The target is a CENP-V/GFA domain-containing protein from Rhodospirillales.

Target sequence: MKLLRSRLKMTTKGKCLCGAIEVTSDEKPDQIIACYCESCQKACGGGASFNIIKTDEGARLSKGETKIYNDTADSGNSLERHFCGMCGSPIFSVTTAYPGLKIWKAGLFSDIDGLEVITNIWCDSAPSWSTINHSIPSHGKSRQ

Starting nanobody (numbered sequentially along the chain): EVQLVESGGGLVQAGGSLRLSCVASGIFTFSSMTAWYRQPPGNERDWVATIDRSTTSYADSVKGRFTVSRDNAKNTLYLQMNSLEPEDTATYYCWDLKYMIWGQGTLVTVSS

Predicted structure:
Amino acid sequence: MKLLRSRLKMTTKGKCLCGAIEVTSDEKPDQIIACYCESCQKACGGGASFNIIKTDEGARLSKGETKIYNDTADSGNSLERHFCGMCGSPIFSVTTAYPGLKIWKAGLFSDIDGLEVITNIWCDSAPSWSTINHSIPSHGKSRQ
Amino acid sequence: EVQLVESGGGLVQAGGSLRLSCVASGIFTFSSMTAWYRQPPGNERDWVATIDRSTTSYADSVKGRFTVSRDNAKNTLYLQMNSLEPEDTATYYCWDLKYMIWGQGTLVTVSS
Repeated sequence: MKLLRSRLKMTTKGKCLCGAIEVTSDEKPDQIIACYCESCQKACGGGASFNIIKTDEGARLSKGETKIYNDTADSGNSLERHFCGMCGSPIFSVTTAYPGLKIWKAGLFSDIDGLEVITNIWCDSAPSWSTINHSIPSHGKSRQ
Repeated sequence: EVQLVESGGGLVQAGGSLRLSCVASGIFTFSSMTAWYRQPPGNERDWVATIDRSTTSYADSVKGRFTVSRDNAKNTLYLQMNSLEPEDTATYYCWDLKYMIWGQGTLVTVSS
């Protein structure tokens, strides 16, 4: 039986490793995008970033201020990578490719068990030790 | 192949209304997050509106005038545009998070 989460708004919270940065989401996150680009590997310290995409109405910083690394995405779009200046946790990114959206890092949120990765992007850059579920939409690169 | 197809654009007088539609083709359905963007002539693509489950979000320039909605039974995303202004002239695109694809766009021209 499917839960009634779409009829009931349930706020959820997330925080960086040290707790100096908090995010509040108006609805429990439901969908994860995995990005295997080399920049995401470096920014997150692993084989990919795992992302929850929200508008400002859907999720926002509720405590603290991020530090910003200004980057250029592999697509050539401008990219701001926000992180905690105290503990280094990646928090969110914004890009000119998708105005109006923030790309939050899934590990911030306290209630992410049972979520699903719905899309893989930049799979061509994935390291050989990655375990990628190719039964979902998978792209060699990102569109744009 | 998965495609998004926008329709409903055209020429309209300032103060008028249009309803845009975006239909997902093939066997896919829209994800929980879908959006409308627009590209004014000679300018960058701007965000217009997003629907994410029960949450709708709008750019400040369209709040109160535009309404995004979705009919899952028809696999269709809508944008109702009221009180149109010449500044709303653009090619309008729909976008889906799951497939991260854009439609081909539909042109809206608002004359004064």

All structures and binding effects here are computed predictions, not experimental measurements.

## Mutant 1: Two serines

Binder S32 in CDR1 hydrogen-bonds to target D30 and Q31, while S57 in CDR2 bonds to target T55 and touches E57. What happens with S32->P and S57->T?

Prediction: The mutant ranks worse than the start, so neither swap is kept. Both new residues still touch the target, but without those hydrogen bonds. Losing polar contacts may be the cost, though the swaps cannot be judged separately.

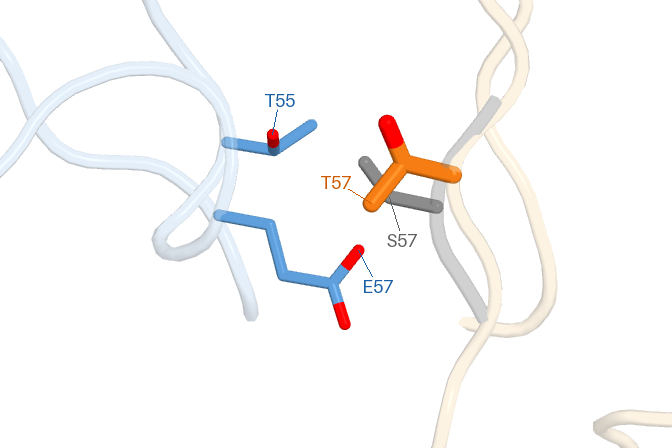
S57->T beside target T55 and E57, with the old side chain gray, the new one orange and target residues blue. Throughout, dashed lines are the polar contacts of just the one model drawn; the text goes by what most predictions agree on, which may be fewer bonds.

## Mutant 2: Conservative swaps

Binder K98 in CDR3 rests against target I118 and P137, and its backbone bonds to target T119. Does K98->R help when paired with S57->T, beside target T55 and E57?

Prediction: The pair underperforms the start in silico. R98 reproduces lysine's contacts, but T57 loses target T55, and binder Y99 loses its backbone bond to target H139. Threonine's extra methyl may fit poorly at 57.

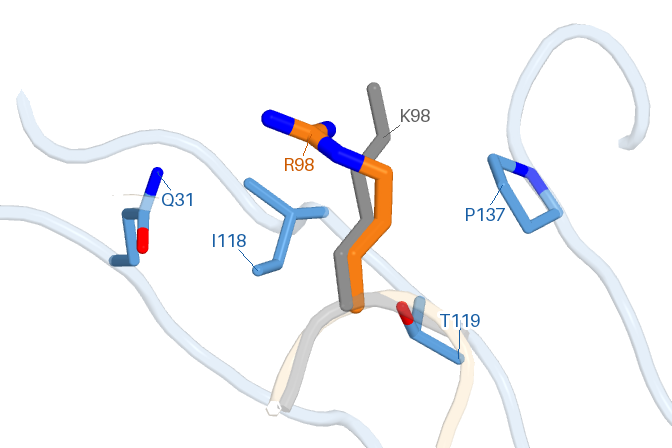
K98->R near target I118, T119 and P137.

## Mutant 3: Glycine and a ring

In CDR2, binder R53 forms salt bridges with target E27 and D30, and binder T55 bonds to that same E27. In CDR3, M100 nestles against target Y98, T119 and I121. How do R53->G, T55->S and M100->F fare?

Prediction: They rank worse than the start. G53 and S55 only graze target E27, while F100 keeps target Y98 and I121. Removing a positive charge from an acidic patch is a plausible cause.

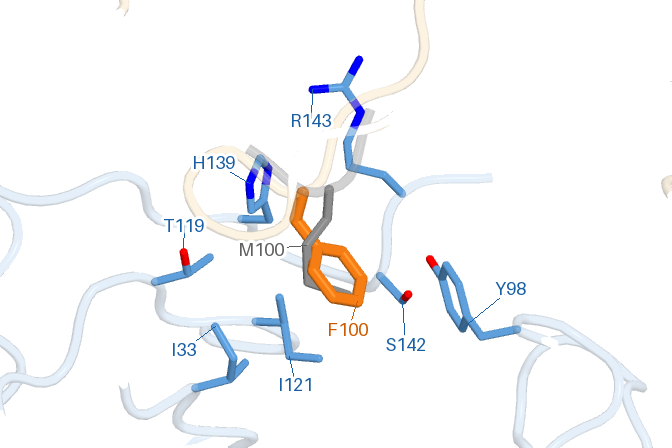
M100->F among target Y98, T119 and I121.

## Mutant 4: Threonines and methionine

Binder L97 in CDR3 sits on the target's hydrophobic strand residues I33 and I53. What if L97->M joins S32->T and S57->T, replacing the serines bonded to target D30, Q31 and T55?

Prediction: This combination also ranks worse. M97 keeps leucine's partners and reaches target Q31, but the threonines lose the bonds to target D30 and T55, which may outweigh any benefit.

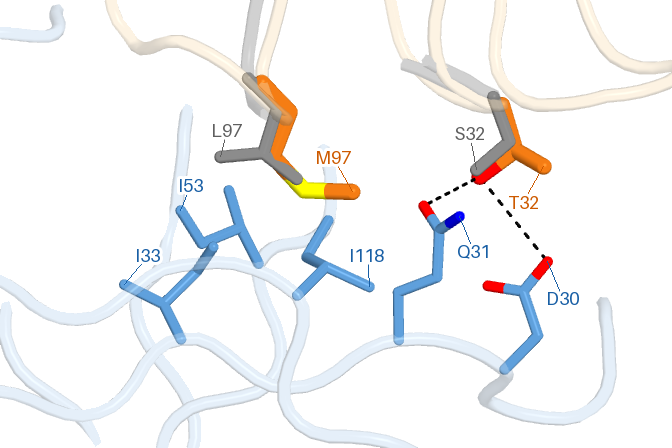
L97->M and S32->T near target D30, Q31, I33 and I53.

## Mutant 5: Acids in CDR3

Binder Y99 leans on target P137, M100 covers target Y98, T119 and I121, and S32 bonds to target D30 and Q31. What do S32->T, Y99->D and M100->E do?

Prediction: The result ranks far worse than the start. D99 gains a salt bridge to target R143 and E100 a hydrogen bond to target Y98, but contact with target I121 disappears, as does binder K98's hold. New polar bonds apparently cannot repay the lost nonpolar packing.

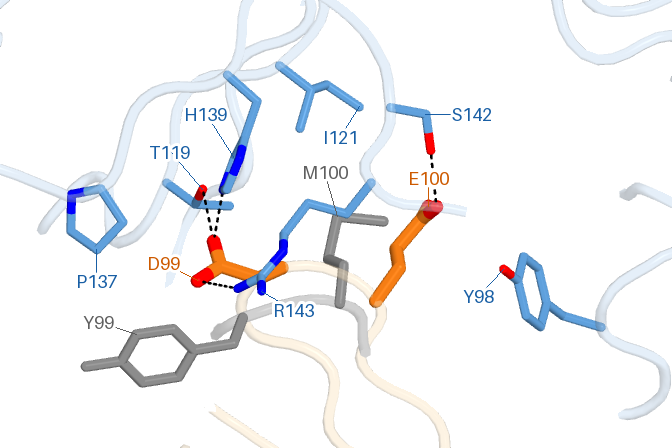
M100->E and Y99->D near target Y98, I121, H139 and R143.

## Mutant 6: Across the three loops

Binder S31 grazes target Q31, S57 bonds to target T55, and K98 lies along target I118 and P137. Are S31->H, S57->G and K98->S an improvement?

Prediction: No, they underperform in silico. H31 gains a backbone bond to target Q31, but G57 has little contact left and S98 retains only its backbone bond. The shortened side chains probably leave useful surface uncovered.

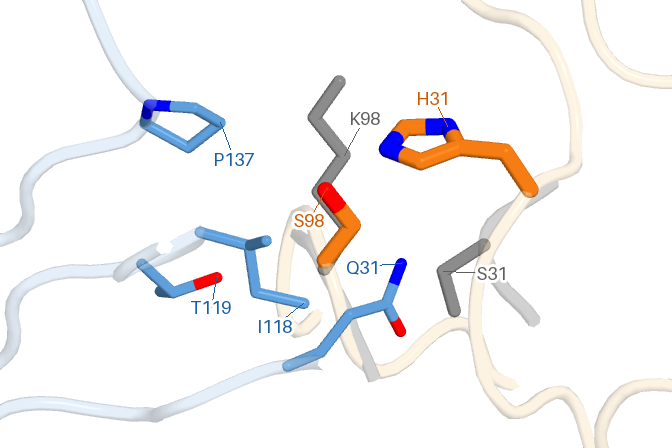
K98->S and S31->H with target Q31, I118, T119 and P137.

## Mutant 7: A branch and a charge

Binder M33 in CDR1 spans target I53, K54 and L101, while binder T55 bonds to target E27. What follows from M33->I and T55->K?

Prediction: The design ranks worse than the start. K55 finds a salt bridge with target D26, but I33 holds only target I53. Branched isoleucine seems to lack methionine's reach.

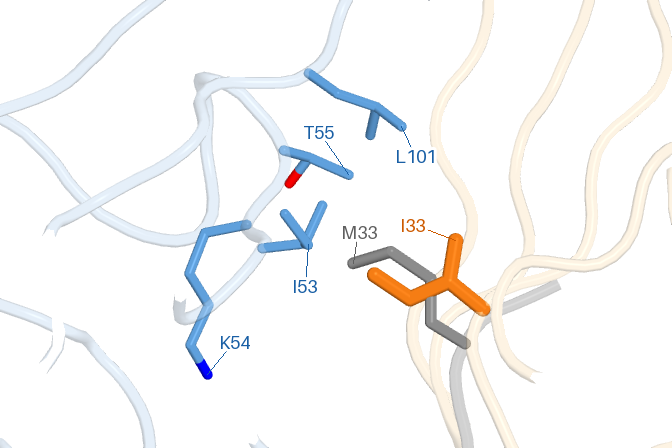
M33->I beside target I53, K54 and L101.

## Mutant 8: Positions 57 and 99

Binder Y99 contacts target P137 and bonds through its backbone to target H139. How does Y99->R perform alongside S57->G, which removes the hydroxyl bonded to target T55?

Prediction: It underperforms in silico, leaving the start as the best design so far. Both new residues make only glancing contact. Arginine may be a poor substitute for an aromatic ring against proline, especially near the target's positive R143.

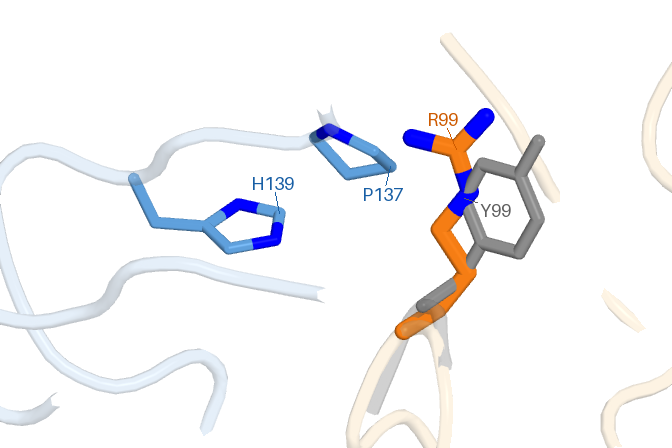
Y99->R near target P137 and H139.

## Mutant 9: Larger CDR2 residues

Binder T50 touches target T55, and S54 hydrogen-bonds to target E27. Is there anything to gain from T50->Q and S54->L?

Prediction: The pair ranks worse than the start. Q50 keeps its neighbor and L54 bonds to target E27 through its backbone, but binder R53 loses its salt bridge to that glutamate. The added bulk may disturb the loop.

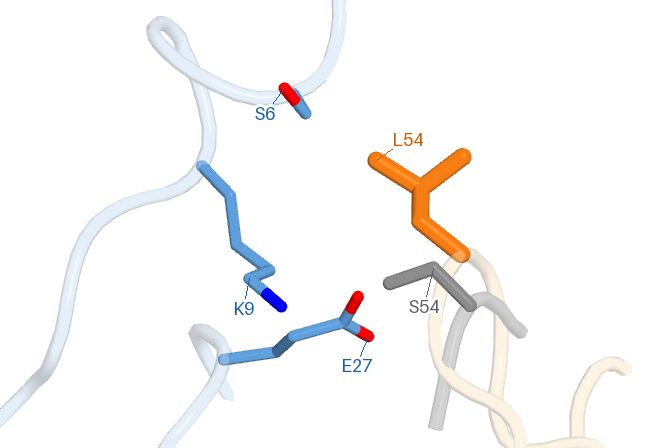
S54->L near target S6, K9 and E27.

## Mutant 10: Amide, acid and methionine

Binder S54 and S57 bond to target E27 and T55 respectively, and L97 covers target I33 and I53. What about S54->N, S57->D and L97->M?

Prediction: This mutant outperforms the start in silico and becomes the best design so far. N54 hardly reaches target E27, D57 keeps the bond to target T55 despite the target's negative E57 nearby, and M97 adds target Q31. Methionine also appeared in mutant 4, so any benefit from its reach seems to depend on the accompanying swaps.

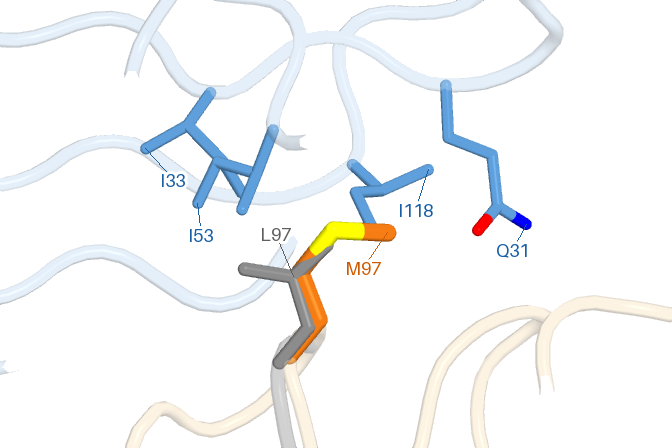
L97->M against target Q31, I33 and I53.

## Mutant 11: Leucine, lysine and valine

Binder R53 now pairs with target D30 and bonds to the backbone of target K28. D57 bonds to target T55, and S31 skims target Q31 and I118. How do S31->L, R53->K and D57->V compare?

Prediction: They rank far worse than mutant 10. K53 keeps the salt bridge but not the backbone bond, V57 loses target T55, and L31 finds no lasting partner. Charge alone may not replace arginine's hydrogen bonding, though the other swaps could contribute.

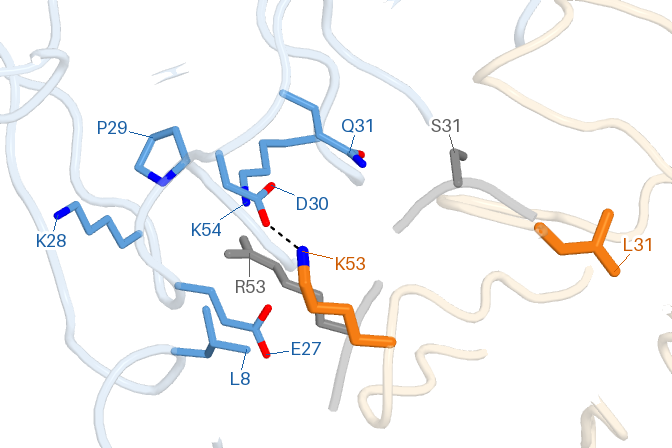
R53->K and S31->L near target K28, D30 and Q31.

## Mutant 12: Around target D30

Binder S32 bonds to target D30 and Q31, and R53 forms a salt bridge with the same aspartate. What comes of S32->I and R53->N?

Prediction: The mutant underperforms in silico by a wide margin and is set aside. I32 touches serine's partners without bonding, and N53 scarcely reaches the acidic loop. Target D30 probably suffers from having a greasy neighbor and no countercharge.

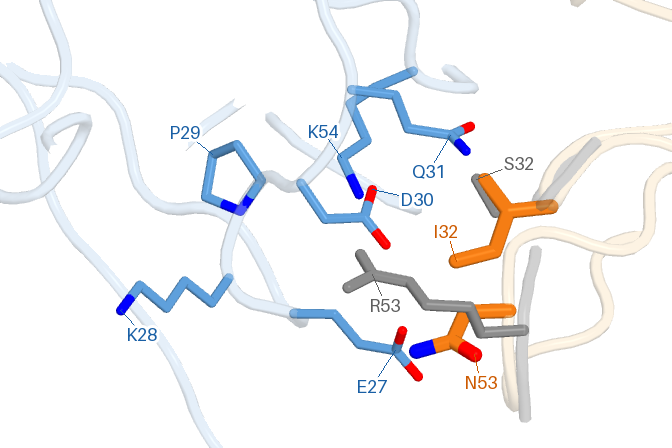
R53->N and S32->I near target E27, D30 and Q31.

## Mutant 13: A charge reversal

Binder D52 forms a salt bridge with target K54 but lies near the target's acidic E27 and D30. Does D52->R pay off together with S32->L, replacing the serine bonded to target D30 and Q31?

Prediction: No, the pair ranks far worse than mutant 10. R52 trades target K54 for E27, binder R53 loses its bond to target K28, and L32 makes no hydrogen bonds. Adjacent arginines may crowd each other, and leucine may suit this polar spot poorly.

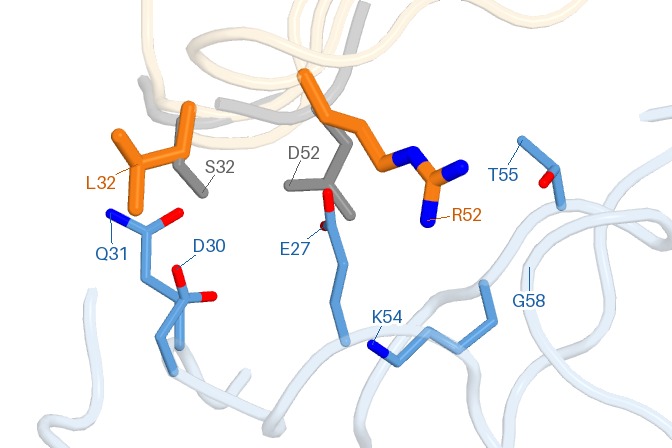
D52->R and S32->L with target E27, D30, Q31 and K54.

## Mutant 14: Moving an arginine

Binder R53 holds target D30 and K28, D57 bonds to target T55, and K98 touches target I118 and P137. Where do R53->G, D57->S and K98->R land?

Prediction: They rank worse than mutant 10. G53 gives up the salt bridge, S57 bonds to target E57 instead, and R98 loses target I118. As in mutant 3, the missing R53 is a reasonable suspect.

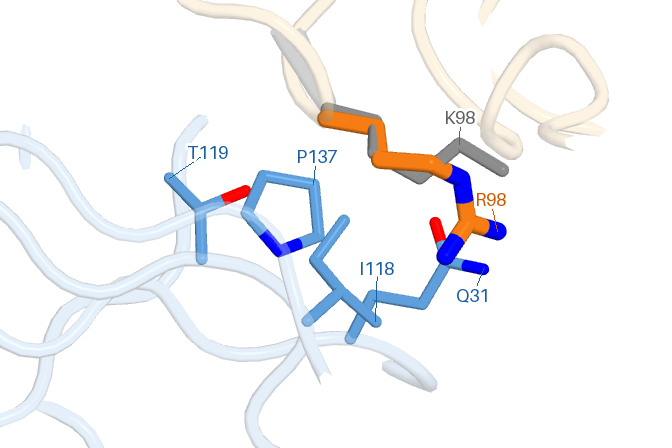
K98->R beside target I118, T119 and P137.

## Mutant 15: Aromatic side chains

Binder T50 contacts target T55, N54 brushes target E27, and M97 lies across target Q31, I33 and I53. What is the effect of T50->S, N54->W and M97->F?

Prediction: This mutant ranks far worse, so mutant 10 stays. S50 nearly loses contact, while W54 reaches target L8 and E27, and F97 exchanges target Q31 for Y98 and L101. The rings may strain the fit, but the contacts do not clearly explain so large a drop.

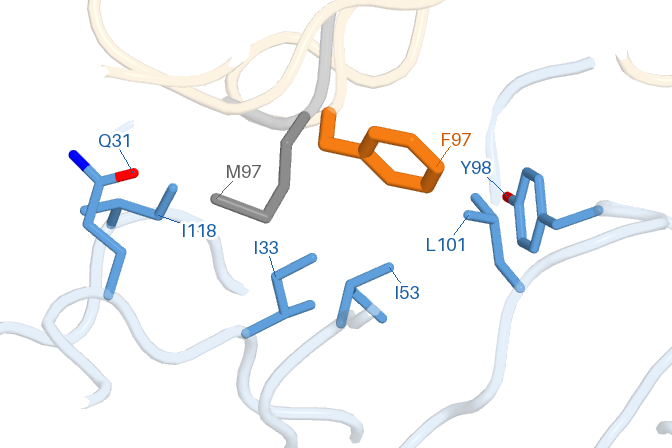
M97->F among target I33, I53, Y98 and L101.

## Mutant 16: Charges in CDR1

Binder T29 has no lasting target contact, S31 skims target Q31 and I118, and binder T55 bonds to target E27. How do T29->K, S31->D and T55->S fare?

Prediction: They rank better than mutant 10, and all are carried forward. K29 stays free and S55 only grazes target E27. D31 gains a backbone bond to target Q31, and binder W102 bonds to the backbone of target Q144. These gains may offset binder S32 losing its hydrogen bonds.

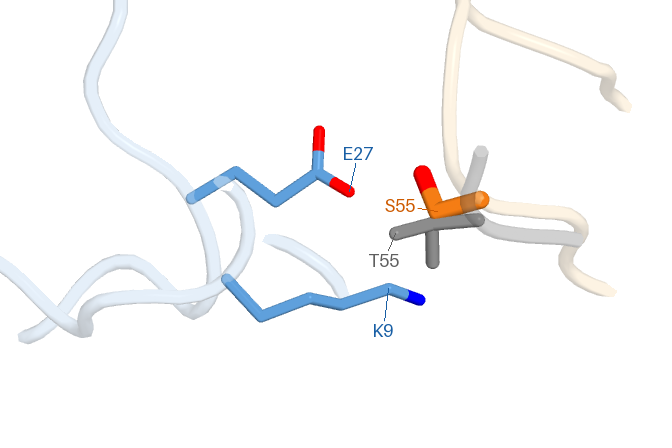
T55->S near target K9 and E27.

## Mutant 17: Outside the contact surface

Neither binder F28 in CDR1 nor T56 in CDR2 consistently touches the target. Do F28->V and T56->P matter?

Prediction: Together they outperform mutant 16 in silico and are kept. Neither new residue engages the target, but binder Y37 gains contact with target Y98, and M100 with target I121. The effect is presumably indirect, perhaps through loop shape or proline's stiffness.

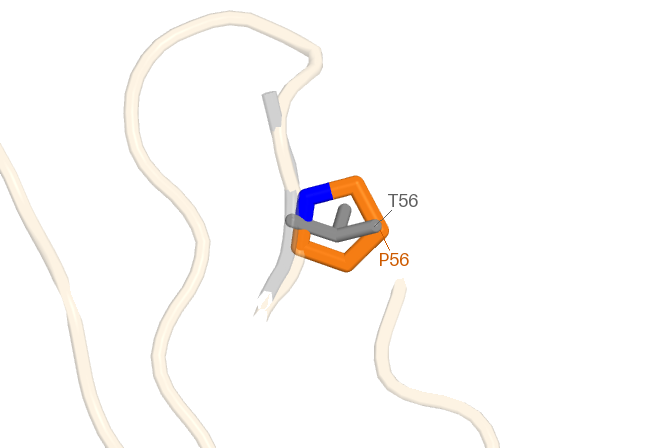
T56->P, with no target residue close enough to draw.

## Mutant 18: Aspartates to serines

Binder D31 bonds through its backbone to target Q31, and D57 bonds to target T55 beside the target's like-charged E57. What happens with D31->S and D57->S?

Prediction: The mutant ranks far worse than the best design so far. S31 loses the backbone bond, and contacts between binder W47 and target T55 and between binder M100 and target H139 vanish. Yet S57 bonds to target T55 and E57, and binder S32 regains hydrogen bonds. At least one aspartate appears valuable, for reasons the contacts leave unclear.

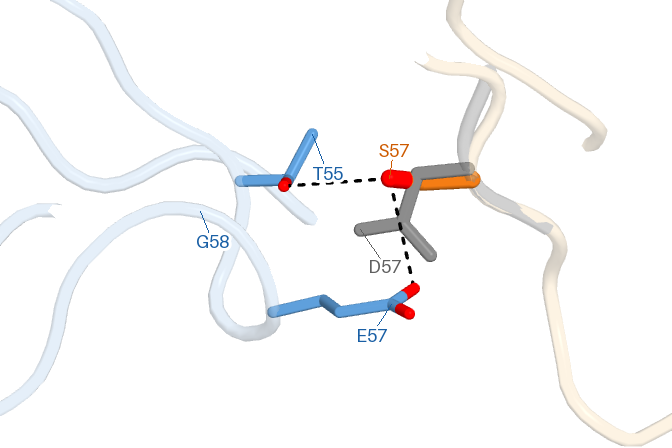
D57->S beside target T55, E57 and G58.

## The resulting design

Mutant 17 is the overall best, ranking far better than the start with a confidently predicted interface. It carries F28->V, T29->K, S31->D, S54->N, T55->S, T56->P, S57->D and L97->M.

Final sequence: EVQLVESGGGLVQAGGSLRLSCVASGIVKFDSMTAWYRQPPGNERDWVATIDRNSPDYADSVKGRFTVSRDNAKNTLYLQMNSLEPEDTATYYCWDMKYMIWGQGTLVTVSS

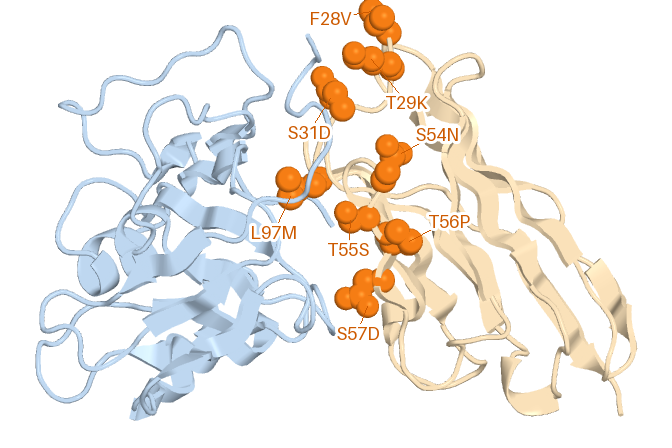
The final complex, with the target pale blue, the binder pale orange and side chains that differ from the start as orange spheres.

## What this target wants

The predictions favor flexible, nonpolar side chains on the target's hydrophobic surface: binder M33 on target I53 and L101, M97 on target I33 and I53, and M100 on target Y98 and I121. Binder K98 and Y99 combine packing against target P137 with backbone hydrogen bonds. The binder's aromatic Y37, W47, W95 and W102 add further contacts but are untested by swaps.

On the polar side, the predictions favor arginine at binder position 53 facing target D30, a small serine at 32, and the aspartate pair at 31 and 57 by target Q31 and T55. Binder V28 and P56 are favored together despite lacking direct contacts.

They disfavor designs that replace binder R53, put bulky hydrophobic residues at 32 or 54, or place acids at 99 and 100. Every mutant combines swaps, so these preferences are firmer for combinations than for any single residue.